Substitutions in an antibody Fv directed at a helix-turn-helix protein

The target was a helix-turn-helix family protein from Desulfosporosinus sp. OT.

Target sequence: MEYISCGDEMNRIQEIMDKHGWKQKDLARMTRLDQGDISRYINEKVDISLRNAQKISKATGYPTDYIWPIK

Starting Fv, with heavy (HC) and light (LC) chains each numbered sequentially: VH: QVQLVESGGGLIQPGGSLRLSCAASGFTFSSYAMSWVRQAPGKGLEWVSVIYFNGDTSYADSVKGRFTISRDNSKNTLYLQMNSLRAEDTAVYYCARQGHILGVLVYWGQGTLVTVSS VL: QSALTQPPSASGSPGQSVTISCTGTSSDEDDYIFVSWYQQHPGKAPKLMIYEVSKRQSGVPDRFSGSKSGNTASLTVSGLQAEDEADYYCSSPIFSEDTIVFGGGTKLTVL

Folding the sequences together gives this model.
């Protein structure tokens, strides 16, 4: 399973949530991901699998390369 | 200004095929998910399909296996290939630009009529 | 299976308020968390009015408002005007199915 690396690249998940007034619980419902994992992805505590990144992308309406910018 | 213009509707017999097009302008087409929504004459709205910016798709059960949504980002065009058409597919077909949540359809075209009749 | 139920009609006199309901029947607890409302005049394409339950789309008058309680979303049109006479549809994403459902529509008549 491929992963999007954390630590070296800032994701825009919190920026997107702030723009729309979404809370972590809303994103968890939208993606059907665990809320604790959502928090860890936002804060880059763990790498996110490509499958879970695509769930976030589809649920939020933002492309994966916007949420996780290419260097 | 955002514009969506559908074309390709017409009269077709049951079992036939038809391809709809939706020409988009006034926005960065490749950045948005796009949907088809249909409305049978005198009836309500029915969502048909979505295509995401990464090419992933989803379909209403009523059209799965018969309809294929696609996009050509170089031409700013959304497509709906409709095969094995049935009388119940008779409707005005709208293309719509999705917002940031699945099912929030912000801009709509004026529609193209598909009539499936013997 | 997922469905949204709306009353087939609603009516009010100019200046009054009317509320249109939209009730979900899905068994998935995460369904129906975001509801949108569309207005459609005869012969015209639908127009987005309300999204994410209560957010007004740009250009929509503040006399249109949305709310939700449990599985029921509501569109309230206050200060009714003749131009508000139209069909109104609710919709919701069904995240568990990766699909979208529309309600059956409500014809709003301004008396």
């Amino acid at each position: 399973m491929e992963y999007i690396s954390c630590g070296d690249e800032m994701n825009r998940i919190q920026e997107i949530m702030d723009k729309h007034g979404w809370k972590q619980k809303d994103l968890a419902r939208m993606t059907r991901l665990d809320q604790g994992d959502i928090s860890r992805y936002i804060n880059e505590k763990v790498d996110i699998s490509l499958r879970n990144a695509q769930k976030i992308s589809k649920a939020t309406g933002y492309p994966t390369d916007y949420i996780w910018p290419i260097k | 200004q955002v514009q969506l213009v559908e074309s390709g509707g017409g009269l077709i017999q049951p079992g036939g095929s038809l391809r709809l097009s939706c020409a988009a302008s006034g926005f960065t087409f490749s950045s948005y998910a796009m949907s088809w929504v249909r409305q049978a004459p005198g009836k309500g709205l029915e969502w048909v399909s979505v295509i995401y910016f990464n090419g992933d798709t989803s379909y209403a059960d009523s059209v799965k296996g018969r309809f294929t949504i696609s996009r050509d980002n170089s031409k700013n065009t959304l497509y709906l290939q409709m095969n094995s058409l049935r009388a119940e597919d008779t409707a005005v077909y709208y293309c719509a630009r999705q917002g940031h949540i699945l099912g929030v359809l912000v801009y709509w075209g004026q529609g193209t009529l598909v009539t499936v009749s013997s | 299976q997922s469905a949204l139920t709306q009353p087939p009609s609603a009516s009010g006199s100019p200046g009054q308020s009317v509320t249109i309901s939209c009730t979900g029947t899905s068994s998935d607890e995460d369904d129906y968390i975001f509801v949108s409302w569309y207005q459609q005049h005869p012969g015209k394409a639908p127009k987005l009015m309300i999204y994410e339950v209560s957010k007004r789309q740009s250009g929509v008058p503040d006399r249109f408002s949305g709310s939700k309680s449990g599985n029921t979303a509501s569109l309230t049109v206050s200060g009714l005007q003749a131009e508000d006479e139209a069909d109104y549809y609710c919709s919701s994403p069904i995240f568990s199915e990766d699909t979208i459902v529309f309600g059956g529509g409500t014809k709003l008549t301004v008396l």

No experiment stands behind these structures or binding outcomes; all are predictions.

Trial 1. The LC F95W variant, modelled with the target, seemed to bind about as well as the starting design, which remained the reference, or best design so far. The larger ring in CDR-L3 still lay against target Met30 and also reached Ala59, while LC Ser96 lost contact with target Arg32. Gain and loss may have cancelled.

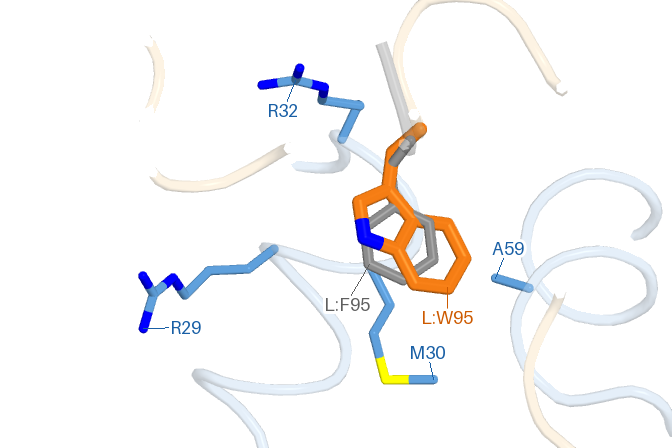
LC F95W beside target Arg29, Met30, Arg32 and Ala59, with the old side chain gray, the new one orange and target residues blue. Only one of the repeated predictions is pictured each time, with dashes for its possible hydrogen bonds; a bond that most other predictions lack is treated as absent in the text.

Trial 2. With HC D56N and HC I101L together, predicted binding suffered greatly. In the reference, HC Asp56 formed a salt bridge with target Lys58, and HC Ile101 rested on target Trp22. The variant could not be placed reliably. Loss of the negative charge was a plausible cause, but the substitutions were not separated.

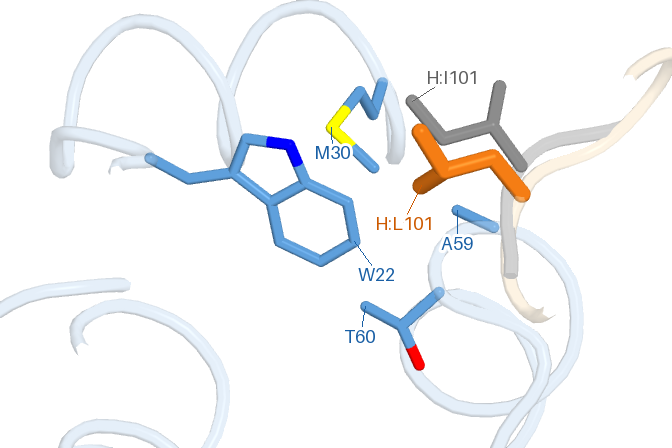
HC I101L, superimposed on the reference pose, with target Trp22, Met30, Ala59 and Thr60.

Trial 3. For HC D56H with LC F34N, computed binding deteriorated sharply relative to the reference. The pair removed both the carboxylate facing target Lys58 and an aromatic ring covering target Met30. Either loss could have mattered, and no dependable model of the complex emerged.

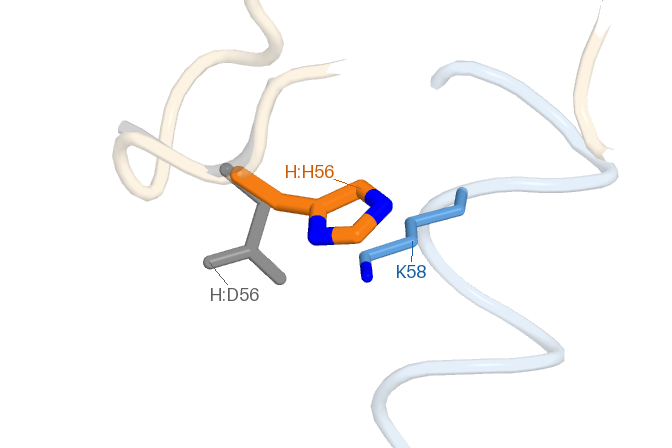
HC D56H, superimposed on the reference pose, with target Lys58.

Trial 4. When the binder took on HC L102M and LC D98Y, the result was a predicted improvement in binding, and both were carried forward. HC Leu102 in CDR-H3 had only grazed target Ala59, whereas methionine packed against it and formed a hydrogen bond between their backbones. Neighbouring HC Ile101 gained a similar bond to target Thr60. In CDR-L3, tyrosine lay against target Lys58, where aspartate had found no lasting partner. A closer fit of either loop could have accounted for the gain.

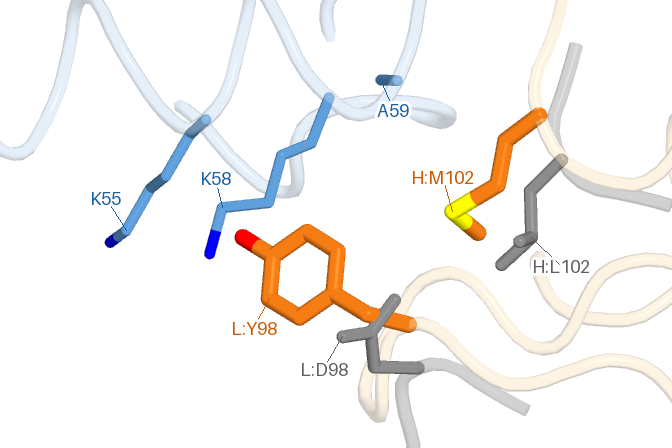
HC L102M and LC D98Y with target Lys55, Lys58 and Ala59.

Trial 5. Applied to the new reference, LC D30S was roughly neutral for predicted binding and was not kept. The CDR-L1 aspartate had formed salt bridges with target Arg29 and Arg32; serine instead touched and hydrogen-bonded to Arg32. This, along with a new hydrogen bond between HC Asn54 and target Gln54, may have offset the lost charge.

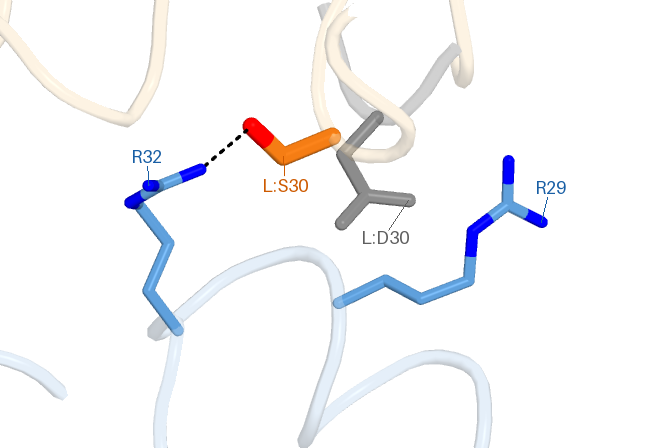
LC D30S with target Arg29 and Arg32.

Trial 6. HC Y52R with LC E29I appeared to impair modelled binding severely. HC Tyr52 in CDR-H2 had packed against target Lys58, while LC Glu29 scarcely reached target Arg29. Arginine would put a positive charge beside the lysine, but repulsion remained a conjecture because the variant's position on the target was uncertain.

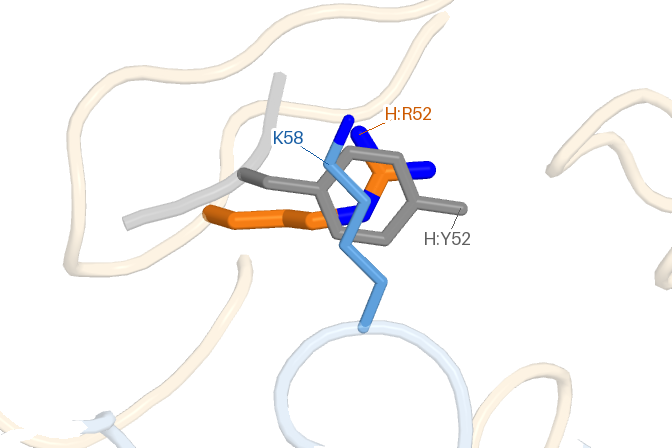
HC Y52R with target Lys58.

Trial 7. The variant carrying HC Y52L and LC D28V was, as modelled, a much weaker binder. Leucine still touched target Lys58, though without an aromatic face, and valine gave up the salt bridge between LC Asp28 and target Arg32. This trial alone could not apportion the damage.

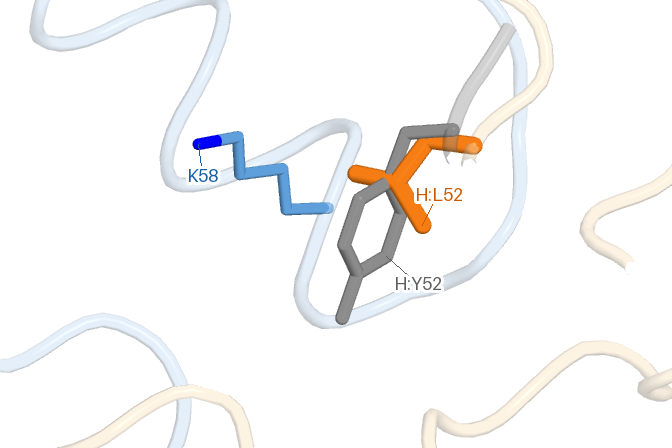
HC Y52L with target Lys58.

Trial 8. As for HC S31R with HC Y52I, predicted binding suffered heavily. Arginine in CDR-H1 turned a marginal contact with target Pro63 into packing and added a salt bridge to target Asp65. Isoleucine stayed against target Lys58, but HC Asp56 no longer packed there, and LC Glu52 lost a hydrogen bond to target His20. The new salt bridge apparently could not outweigh the other changes.

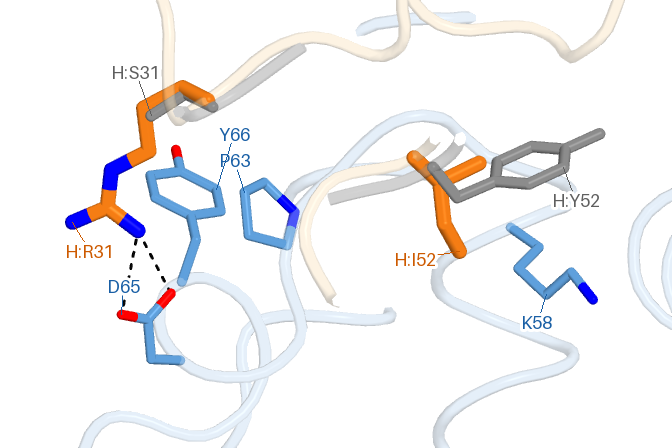
HC S31R and HC Y52I with target Lys58, Pro63, Asp65 and Tyr66.

Trial 9. With LC D28G, computed binding remained essentially unchanged, and the reference was retained. Glycine lost the salt bridge to target Arg32 and made no lasting contact in its place. That bridge therefore seemed dispensable, pointing to HC Y52L as the likelier problem in trial 7, although valine might have carried its own cost.

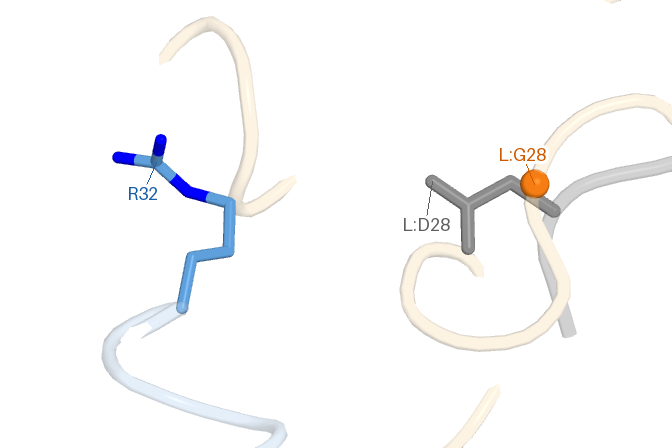
LC D28G with target Arg32.

Trial 10. Introducing HC H100I and LC F95Y resulted in a large loss of predicted binding. Like histidine, isoleucine touched target Tyr62 and hydrogen-bonded to the Gly61 backbone, and it also reached His20. Tyrosine preserved the packing against target Met30 and Ala59. HC Ile101, however, lost its backbone bond to target Thor60. CDR-H3 may have been seated less well, but the contacts did not fully explain so large a drop.

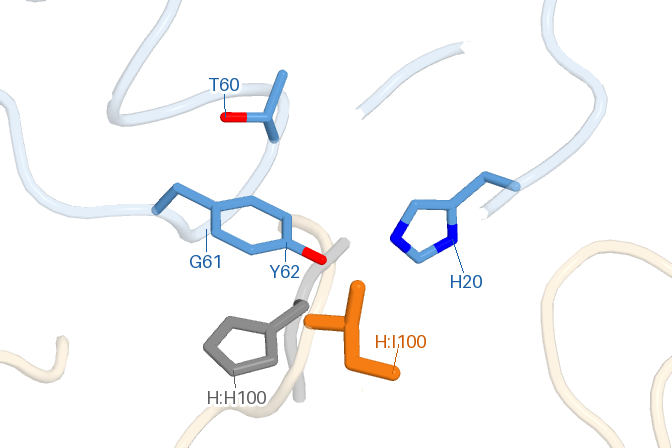
HC H100I with target His20, Thr60, Gly61 and Tyr62.

Trial 11. Applied alone to the reference, HC I101L favored predicted binding and was adopted. Leucine kept the contacts with target Trp22 and Met30 and the backbone bond to Thr60. Elsewhere, HC Met102 gained packing against target Lys58, and LC Glu52 lost its bond to target His20. Moving the side-chain branch away from the backbone perhaps suited this hydrophobic patch. The result also cast suspicion on HC D56N in trial 2, albeit in a different background.

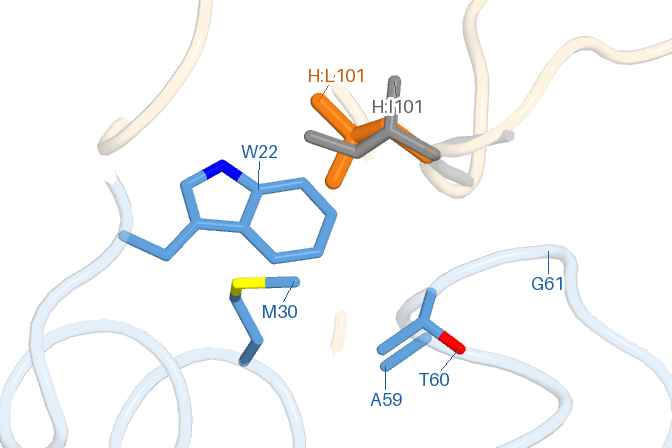
HC I101L with target Trp22, Met30, Ala59, Thr60 and Gly61.

Trial 12. HC Y52W with HC V104L appeared to improve modelled binding, and both entered the reference. Tryptophan retained the packing against target Lys58 and added a hydrogen bond to its backbone, while HC position 104 had no persistent target contact before or after. LC Glu29 and LC Glu52 gained hydrogen bonds to target Arg29 and His20, respectively, though CDR-H3 lost some packing. A broad indole ring suits a lysine's aliphatic chain and charge, making tryptophan a plausible contributor, but its effect was not isolated.

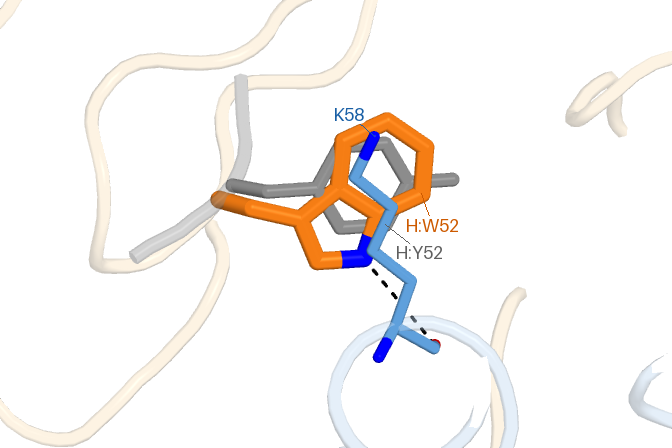
HC Y52W with target Lys58.

Trial 13. Modelled in complex, the variant with HC N54P and HC L101K seemed a far weaker binder. Proline lost the asparagine's faint contacts with target Gln54 and Lys58, while lysine kept the leucine's contacts with target Trp22 and Thr60. HC Trp52 lost its hydrogen bond, and CDR-L1 contacts shifted around target Arg29. Charge on a hydrophobic patch, a proline constraining CDR-H2, or both could have been responsible.

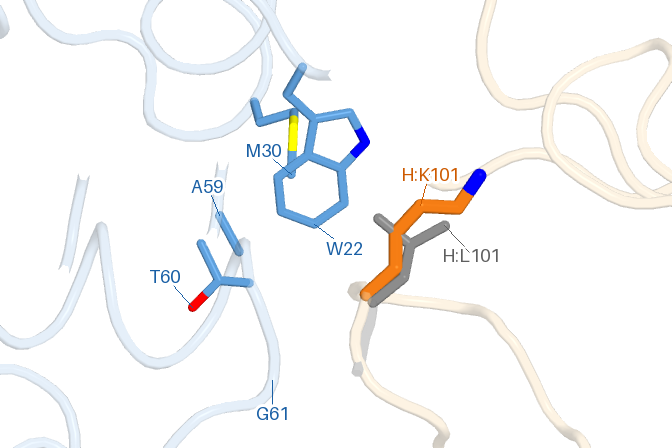
HC L101K with target Trp22, Met30, Ala59, Thr60 and Gly61.

Trial 14. In the case of HC M102E, predicted binding fell steeply. Glutamate preserved the packing and backbone bond with target Ala59, but HC Trp52 lost its bond to target Lys58, and LC Ile33 came away from target Arg29. Since leucine and methionine had both been accommodated here, the likely penalty was that of shielding a carboxylate from water at a nonpolar site.

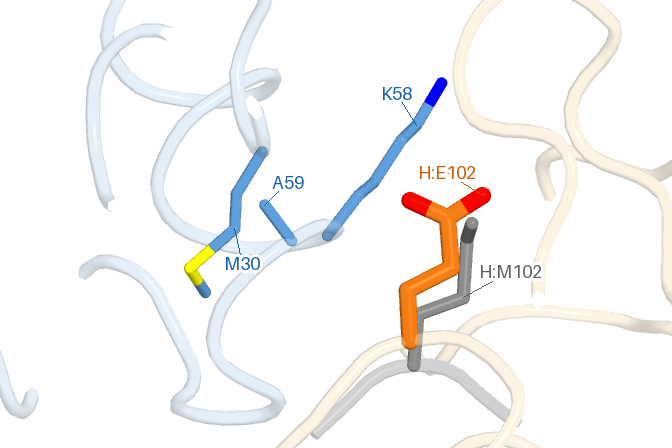
HC M102E with target Met30, Lys58 and Ala59.

Trial 15. For HC F53Q, computed binding stayed about level with the reference, which was retained. The phenyl ring had lain across target Gly61, Tyr62 and Pro63, whereas glutamine hydrogen-bonded to the Gly61 backbone. A polar contact could apparently stand in for the packing here.

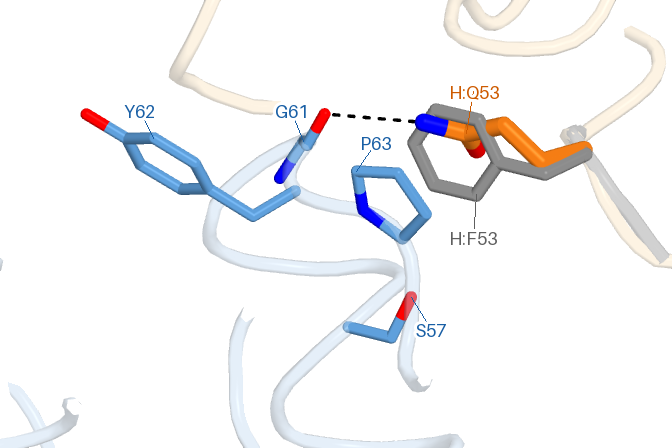
HC F53Q with target Ser57, Gly61, Tyr62 and Pro63.

Trial 16. Giving the binder HC W52E and HC G99S led to a severe loss of predicted binding. Tryptophan had engaged target Lys58, and glycine had lightly brushed target Gly61. No trustworthy pose was obtained. Opposite charge may have been a poor replacement for the ring, or serine may have crowded CDR-H3.

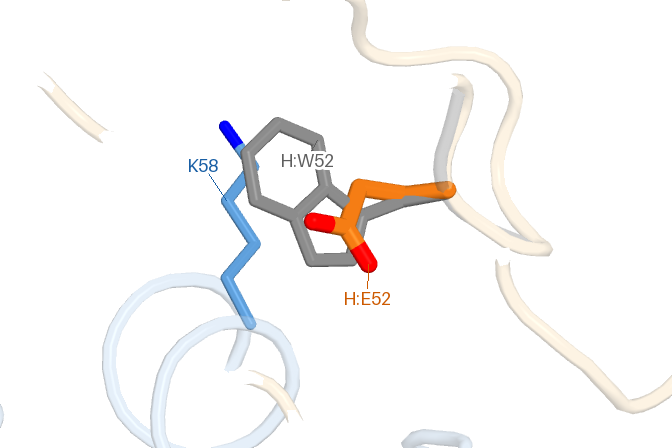
HC W52E, superimposed on the reference pose, with target Lys58.

Trial 17. Applied together, LC E29K and LC K55R were about neutral for predicted binding and were not adopted. LC Lys29 lacked the hydrogen bond that the glutamate's backbone had made to target Arg29. LC Arg55 in CDR-L2 kept the bond to the backbone of target His20 and added packing there. The effects were presumably small or offsetting.

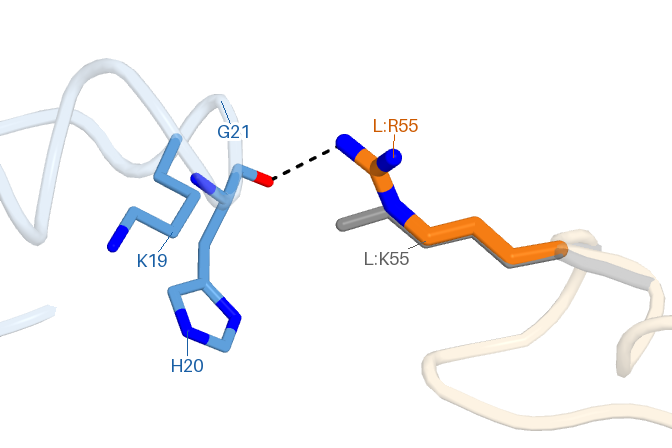
LC K55R with target Lys19, His20 and Gly21.

The best design overall came from trial 12. It carried HC Y52W, I101L, L102M and V104L together with LC D98Y, had a confidently modelled interface, and was predicted to bind far better than the start.

Final sequence: VH: QVQLVESGGGLIQPGGSLRLSCAASGFTFSSYAMSWVRQAPGKGLEWVSVIWFNGDTSYADSVKGRFTISRDNSKNTLYLQMNSLRAEDTAVYYCARQGHLMGLLVYWGQGTLVTVSS VL: QSALTQPPSASGSPGQSVTISCTGTSSDEDDYIFVSWYQQHPGKAPKLMIYEVSKRQSGVPDRFSGSKSGNTASLTVSGLQAEDEADYYCSSPIFSEYTIVFGGGTKLTVL

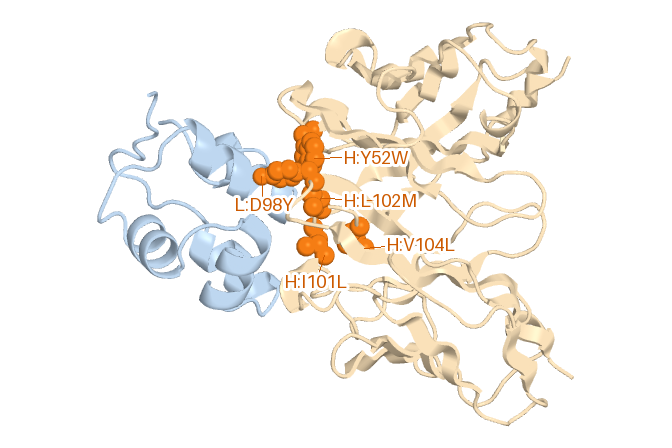
The final complex, with the target pale blue, the binder pale orange and side chains that differ from the start as orange spheres.

The predictions favored a binder centred on the target stretch from Lys58 to Tyr62 and the nearby Trp22 and Met30. Around target Lys58, they favored an aromatic residue at HC 52, with tryptophan in the best design, accompanied by HC Asp56 and LC Tyr98. In CDR-H3, they favored HC His100 followed by nonpolar HC Leu101 and HC Met102, which hydrogen-bonded along the target backbone at Gly61, Thr60 and Ala59. The rings of LC Phe34 and LC Phe95 covered target Met30. HC 53 tolerated glutamine, and either of the salt-bridging aspartates at LC 28 and LC 30 could be spared.

The clearest thing to avoid was a negative charge at HC 102. Variants that lost the ring at HC 52, lost HC Asp56 or HC His100, or placed lysine at HC 101 were also predicted to bind much worse, although each carried a second substitution.